# Mutational analysis of a nanobody against an M23 family metallopeptidase

Target, an M23 family metallopeptidase from Clostridiaceae (possibly one domain of it): MIQPKPQPKKKHRQQKPQQTNAAKSLVLNFNDSTRMTWPVRGNVILDYSMDKTIYFPTLDQYKCNPGVVIQGDVSTPVVAPANAKVQEIGSNEEIGNYVVLNMGNKYTAVCGQLKELKVTANEYVKEGQVLGYIAEPTKYYSVEGANLFFEVTHEDKAIDPLDHMQ

Starting nanobody (VHH, 118 residues): EVQLVESGGGLVQPGGSLRLSCAASDYISIFREMGWYRQAPGKGREFVAAIPRSGITNYADSVKGRFTISRDNSKNTVYLQMNSLRAEDTAVYYCAAAQRRDSDYDYWGQGTQVTVSS

Structure prediction before any mutation:
Amino acid sequence: MIQPKPQPKKKHRQQKPQQTNAAKSLVLNFNDSTRMTWPVRGNVILDYSMDKTIYFPTLDQYKCNPGVVIQGDVSTPVVAPANAKVQEIGSNEEIGNYVVLNMGNKYTAVCGQLKELKVTANEYVKEGQVLGYIAEPTKYYSVEGANLFFEVTHEDKAIDPLDHMQ
Amino acid sequence: EVQLVESGGGLVQPGGSLRLSCAASDYISIFREMGWYRQAPGKGREFVAAIPRSGITNYADSVKGRFTISRDNSKNTVYLQMNSLRAEDTAVYYCAAAQRRDSDYDYWGQGTQVTVSS
Repeated sequence: MIQPKPQPKKKHRQQKPQQTNAAKSLVLNFNDSTRMTWPVRGNVILDYSMDKTIYFPTLDQYKCNPGVVIQGDVSTPVVAPANAKVQEIGSNEEIGNYVVLNMGNKYTAVCGQLKELKVTANEYVKEGQVLGYIAEPTKYYSVEGANLFFEVTHEDKAIDPLDHMQ
Repeated sequence: EVQLVESGGGLVQPGGSLRLSCAASDYISIFREMGWYRQAPGKGREFVAAIPRSGITNYADSVKGRFTISRDNSKNTVYLQMNSLRAEDTAVYYCAAAQRRDSDYDYWGQGTQVTVSS
């Protein structure tokens, strides 16, 4: 007698993530209870603050901060905080090279101060996948030093990323 | 999982001083706020002091002027300096940390006993 196929157990194991990001889409289901992987682990040296201004040492100014600034060494790997689709790759004077991630349900993340990007626009990335590395800081963060700029938005409004961190 | 470990409790005479430490297993700068609570036998847990990541420290009225909360991000440690101790300060002291916006403390230590007795 032929025994039952063990395929049901293998089906459950097929849910394990794989490395074929460019050819395979991911479920993007970020929600209010989702907890992110830290894109870099380090001290938060500038807080999220949209209701009040905080002091930016390099600028010698008080301004709102739509994200967090996380201390890290140059060339530290920066990882995707959640499953996402790379929505945009760009550069500007304040945060240098950056990646915009669509995490689903109108949640978006920005990782800035990057170099040596490992992703391209429209690519799906898994939580924990390397996006790039911390660069030398831009002139806007020279006193703060090497860092990751990390912003999360929901419905186009900045939110505190630490509310969703693991 | 973030872990908080208190230390520095013990037996002390009235008028004496103790310094409690709370070592975190993660960067303390990730928390919106850290604080100290205490619980005497048969009583509810009561607020002692809080230190937000930015902004002004807060104290319960019963400890103002005697206790000072502080932190050292490089050591991932929060402190409670307790001066002019009184018998009513006898309790188990708990370190707590809040990460999420809904304002409840998410993480609690196991506590350290402080006993103020002659």

The site lay mostly in target loops, including the stretch from V40 to V44, with L162 and D163 in a helix. It combined nonpolar side chains (W38, V44, L162) with basic ones (R35, R41, K52) and acidic ones (D47, D160, D163). Residues are numbered sequentially along each chain, not by an antibody scheme.

All structures and outcomes reported here are predictions from a structural model, plausible but not verified by experiment. Each step was applied to the best design so far, called the incumbent.

## CDR1 and the target loop around N43

Step 1 mutated the binder from S to Y at position 29, in CDR1. Relative to the starting design, this weakened the predicted association with the target. Neither version could be placed reliably on the target, so no contacts explained the difference. S29 was retained.

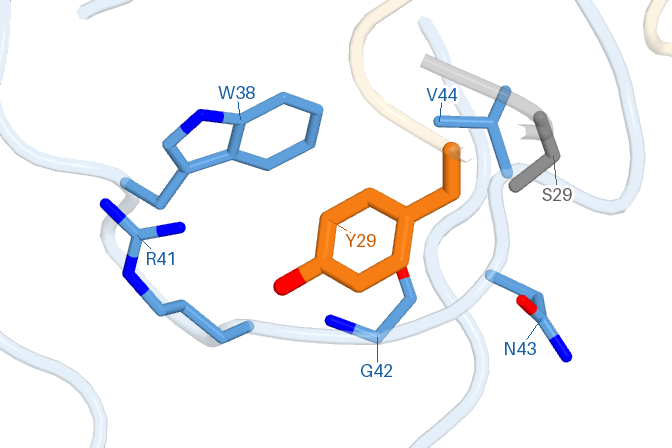
S to Y at binder position 29, with the old side chain in gray, the new one in orange, and target W38 and R41 to V44 in blue. In every panel, a dashed line is a polar contact in that particular model; the text follows the consensus of the predictions, so the two can differ.

Step 2, Y to F at position 27, moved predicted binding essentially nowhere. The mutation removed only the ring hydroxyl, and the binding geometry was uncertain with or without it. The starting design remained the incumbent.

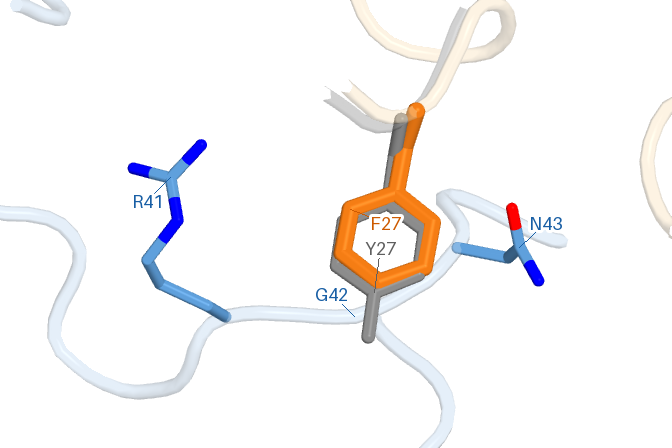
Y to F at binder position 27, with target R41, G42 and N43.

Step 3 combined S to T at position 29 with R to K at position 101, in CDR3. In terms of predicted binding, the pair was an improvement over the incumbent. A well-defined complex emerged, in which T29 hydrogen-bonded to target N43 and the backbone of V44 while resting against V44. K101 lay against target D163 and formed a salt bridge with it. Threonine offers both a hydroxyl and a methyl group, which plausibly suited this partly polar, partly nonpolar loop, although neither mutation could be credited alone. Both were carried forward.

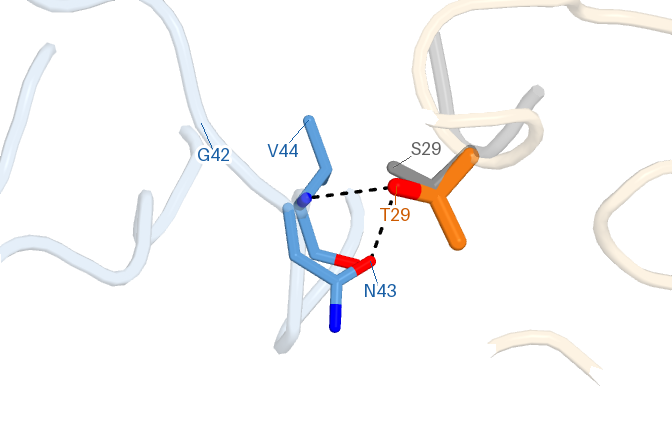
S to T at binder position 29, with target G42, N43 and V44.

Step 4 introduced T to M at position 29 and Q to N at position 99, and the binder was then predicted to bind far less readily. The model no longer settled on an orientation. Methionine lacks the hydroxyl that T29 had offered the target loop, and the shorter asparagine may not have reached the backbone of target M165 and Q166, to which Q99 had hydrogen-bonded. Either could have been responsible, and both were discarded.

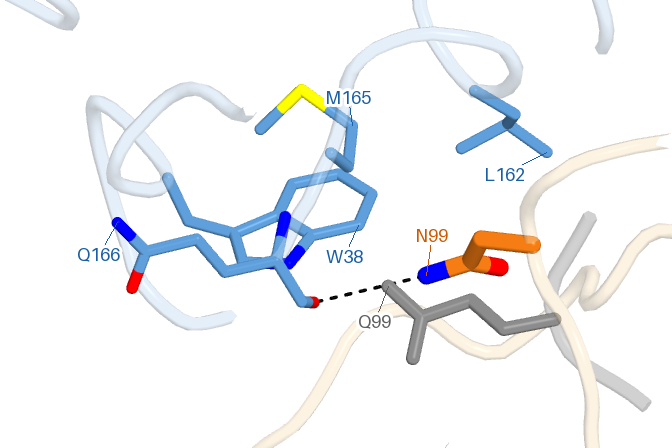
Q to N at binder position 99, with target W38, L162, M165 and Q166.

## The charged residues of the site

Step 5 changed D to G at position 26 and R to W at position 100. The computed verdict on binding was much worse. In the incumbent, D26 had formed a salt bridge with target R41, while R100 had leaned on target R35 despite their like charges. The variant had no dependable placement. Any relief from repulsion was perhaps outweighed by the missing carboxylate or the bulk of tryptophan, and the incumbent stood.

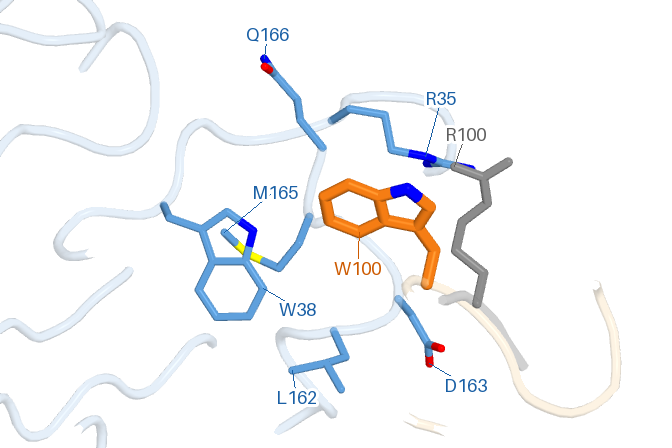
R to W at binder position 100, overlaid on the earlier design's pose, with target residues including R35, W38 and D163.

Step 6 made Y to D at position 27 and R to W at position 53, in CDR2. Relative to the incumbent, these greatly weakened the modelled association. Y27 had covered target G42 and N43, and R53 had lain against target D47 in a salt bridge. The mutations removed the ring from one contact and the positive charge from the other, which may explain why no clear binding mode remained. Neither was kept.

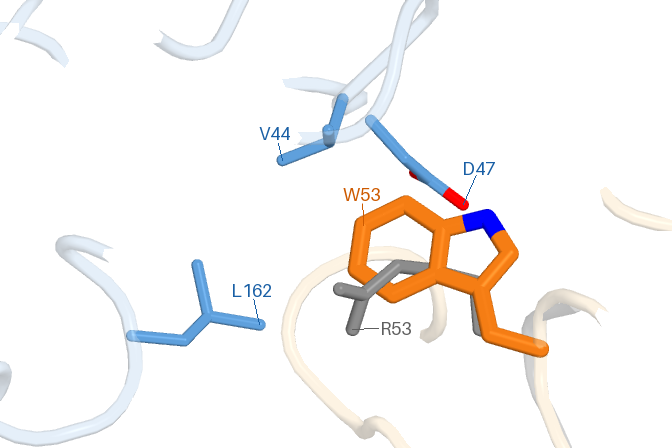
R to W at binder position 53, overlaid on the earlier design's pose, with target V44, D47 and L162.

Step 7, I to Q at position 30 with S to D at position 54, pushed predicted binding upward. Q30 rested on target W38 as I30 had, and D54 made no lasting target contact where S54 had grazed D47. These local contacts did little to explain the gain. However, binder R53 acquired a salt bridge with target D160, suggesting an indirect effect on how CDR2 sat. Both mutations entered the incumbent.

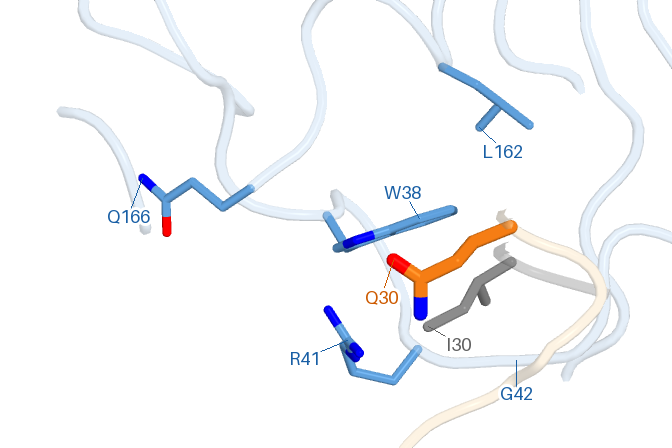
I to Q at binder position 30, with target W38, R41, G42, L162 and Q166.

## The surface from W38 to V44

Step 8 paired Y to S at position 27 with T to Q at position 29. For predicted binding, this was a large setback from the incumbent. Y27 had stretched across target R41, G42 and N43, while T29 had contacted and hydrogen-bonded to N43 and V44. The variant could not be positioned with confidence. Serine was probably too small to replace the ring, and glutamine may have held its polar group too far out. The pair was dropped.

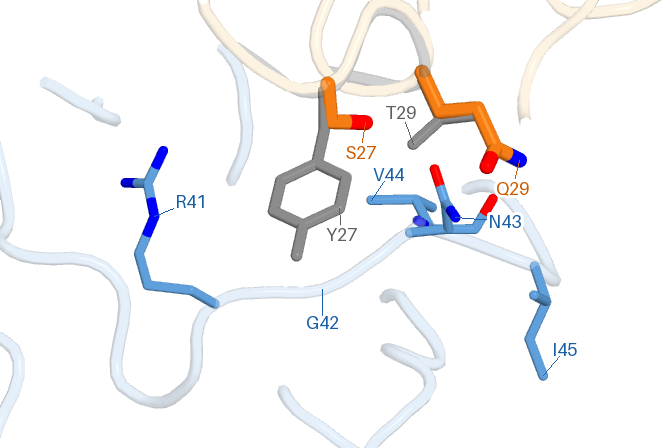
Y to S at binder position 27 and T to Q at position 29, overlaid on the earlier design's pose, with target R41 to I45.

Step 9 introduced D to Y at position 26 and Y to T at position 27, after which the binder was expected to engage the target far less readily. Its orientation became uncertain. Tyrosine could not reproduce the salt bridge from D26 to target R41, and threonine offered less surface than Y27 to the target loop. An aromatic ring one position earlier apparently did not compensate, and the incumbent was unchanged.

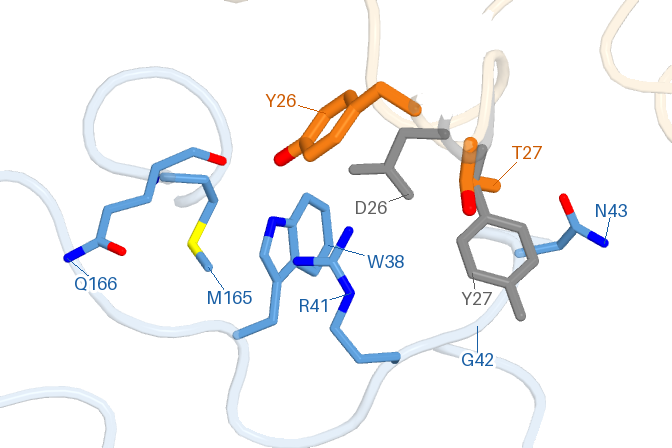
D to Y at binder position 26 and Y to T at position 27, overlaid on the earlier design's pose, with target residues including R41, G42 and N43.

Step 10 was a single mutation, T to V at position 29. The verdict was a sharp worsening of predicted binding, and no reliable complex was obtained. Valine has nearly the shape of threonine but carries a methyl in place of the hydroxyl, so the hydrogen bonds to target N43 and the V44 backbone were the likely loss. A hydroxyl was evidently no guarantee, since the starting design with serine had also lacked a defined pose. T29 stayed.

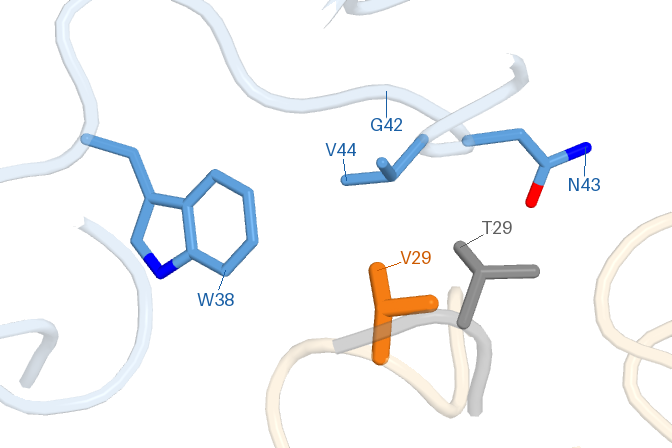
T to V at binder position 29, with target W38, G42, N43 and V44.

Step 11 mutated Q to Y at position 30. Relative to the incumbent, this greatly strengthened the predicted association. Whereas Q30 had touched only target W38, Y30 lay against W38, R41, G42 and V44 and hydrogen-bonded to the backbone of G42. Its broad ring and polar tip probably fitted this surface more fully. Elsewhere, binder D54 gained a salt bridge with target K52, and binder R100 a hydrogen bond to the backbone of target M165. Y30 was carried forward.

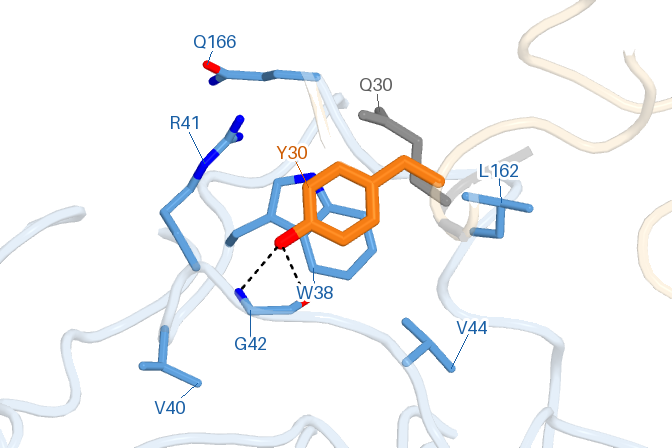
Q to Y at binder position 30, with target residues including W38, R41, G42 and V44.

Step 12, Y to D at position 30 with Q to V at position 99, drove predicted binding steeply downward. The model lost its defined arrangement. Aspartate put a small, charged group where the ring had met target W38 and V44, and the valine side chain could not replace the hydrogen bonds from Q99 to the backbone of target M165 and Q166. Their separate costs were unresolved, and neither was retained.

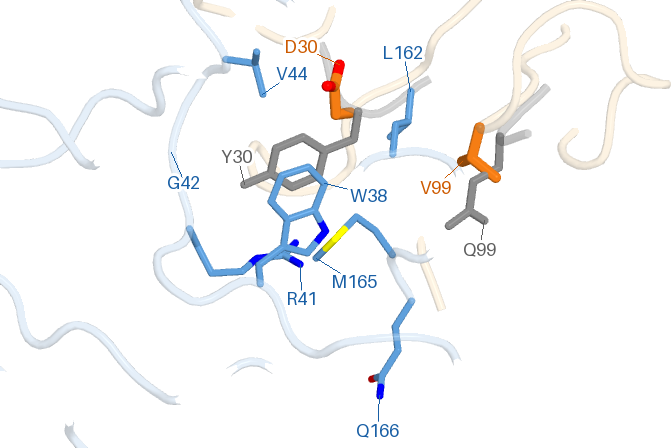
Y to D at binder position 30 and Q to V at position 99, overlaid on the earlier design's pose, with target residues including W38, V44, M165 and Q166.

## The helix at L162 and D163 and its surroundings

Step 13 changed R to Y at position 32, in CDR1. In terms of computed binding, it was an advance on the incumbent. R32 had formed salt bridges with target D160 and D163 and rested against L162. Y32 kept the L162 contact and hydrogen-bonded to D163 and to the backbone of L162 and D163. Binder Q99 lost its hydrogen bonds to the target backbone, and R100 no longer pressed on target R35. The fit of tyrosine against the helix seemed to outweigh these losses and the missing salt bridges, and Y32 was kept.

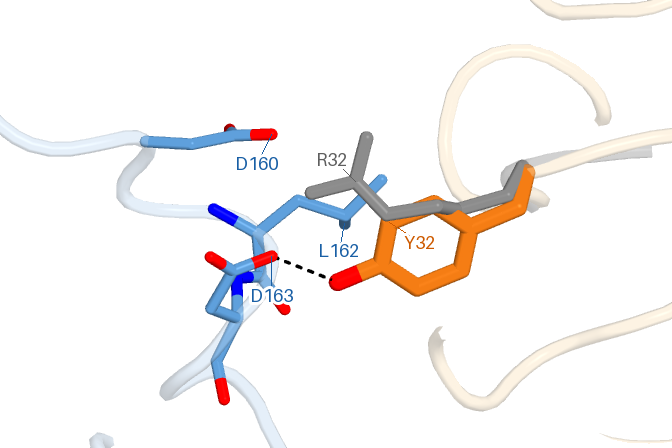
R to Y at binder position 32, with target D160, L162 and D163.

Step 14 introduced D to G at position 26 and R to E at position 100, leaving a binder predicted to bind much less readily. Glutamate might have complemented target R35, near which R100 had sat, but glycine removed the salt bridge to target R41, and no trustworthy placement survived. Step 5 had also included G26 and fared similarly, which cast suspicion on the loss of D26 without isolating it. Both mutations were rejected.

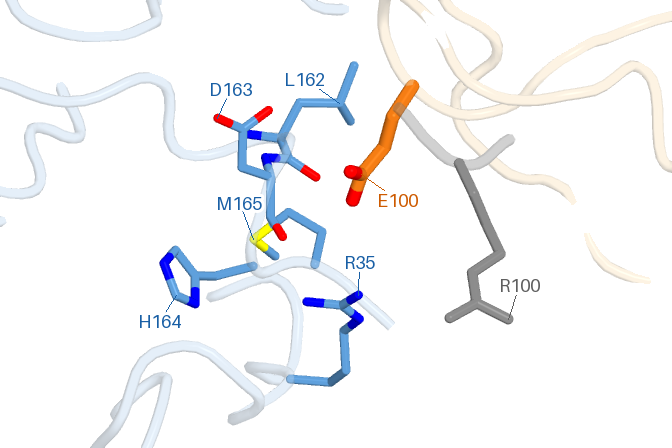
R to E at binder position 100, overlaid on the earlier design's pose, with target R35 and L162 to M165.

Step 15 mutated Y to L at position 32, and the modelled verdict on binding was worse. Y32 had contacted target L162 and hydrogen-bonded to the helix, whereas L32 only brushed D163. Binder R53, Q99 and R100 regained contacts with target D47, Q166 and R35, respectively, while framework residue N73 lost a backbone hydrogen bond to target N43. Leucine presumably lacked the reach and polarity that both tyrosine and arginine had provided. Y32 remained.

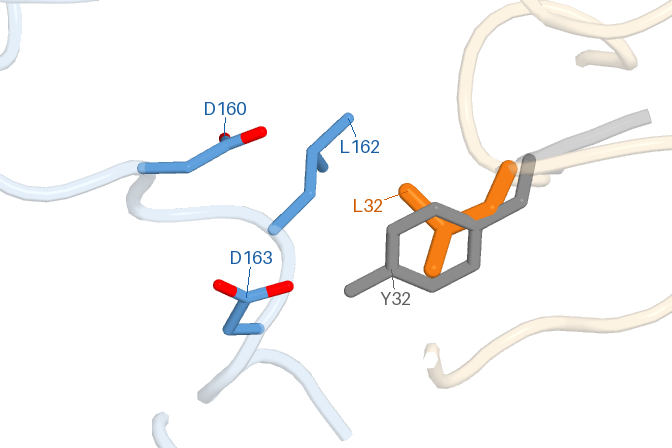
Y to L at binder position 32, with target D160, L162 and D163.

## The interface as a whole

The best design overall came from step 13, with a confidently modelled interface and far better predicted binding than the start. It differed from the start by S to T at position 29, I to Y at 30, R to Y at 32, S to D at 54 and R to K at 101.

Final nanobody: EVQLVESGGGLVQPGGSLRLSCAASDYITYFYEMGWYRQAPGKGREFVAAIPRDGITNYADSVKGRFTISRDNSKNTVYLQMNSLRAEDTAVYYCAAAQRKDSDYDYWGQGTQVTVSS

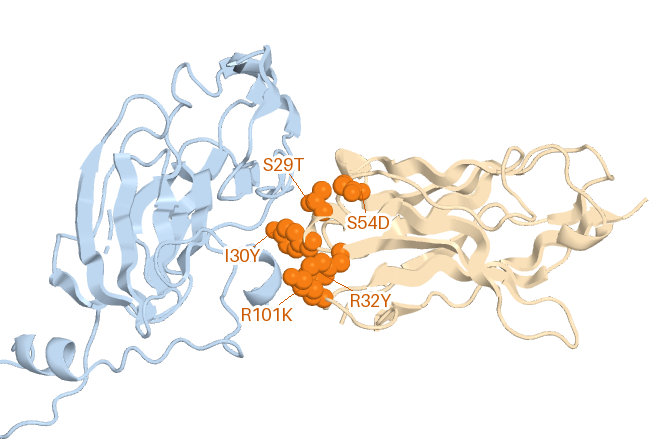
The whole final complex, with the target in pale blue, the binder in pale orange and the side chains that differ from the start as orange spheres.

The predictions favored a binder anchored through CDR1, and single mutations gave the clearest evidence at positions 29, 30 and 32. Position 29 suited threonine, a small, branched side chain able to hydrogen-bond to target N43 and the V44 backbone. Position 30 suited a tyrosine spanning target W38, R41, G42 and V44, and position 32 a tyrosine that could both rest on and hydrogen-bond to the helix at L162 and D163.

Paired mutations gave less direct support for an acid at position 26 facing target R41 and an aromatic ring at 27 over the adjoining loop. The favored design also matched the surrounding charges, with binder R53 facing target D47 and D160, D54 facing K52, and K101 facing D163. The predictions argued against bulky or purely nonpolar side chains at 29 and leucine at 32, and against combinations that removed the charge at 26 or 53 or the ring at 27 or 30.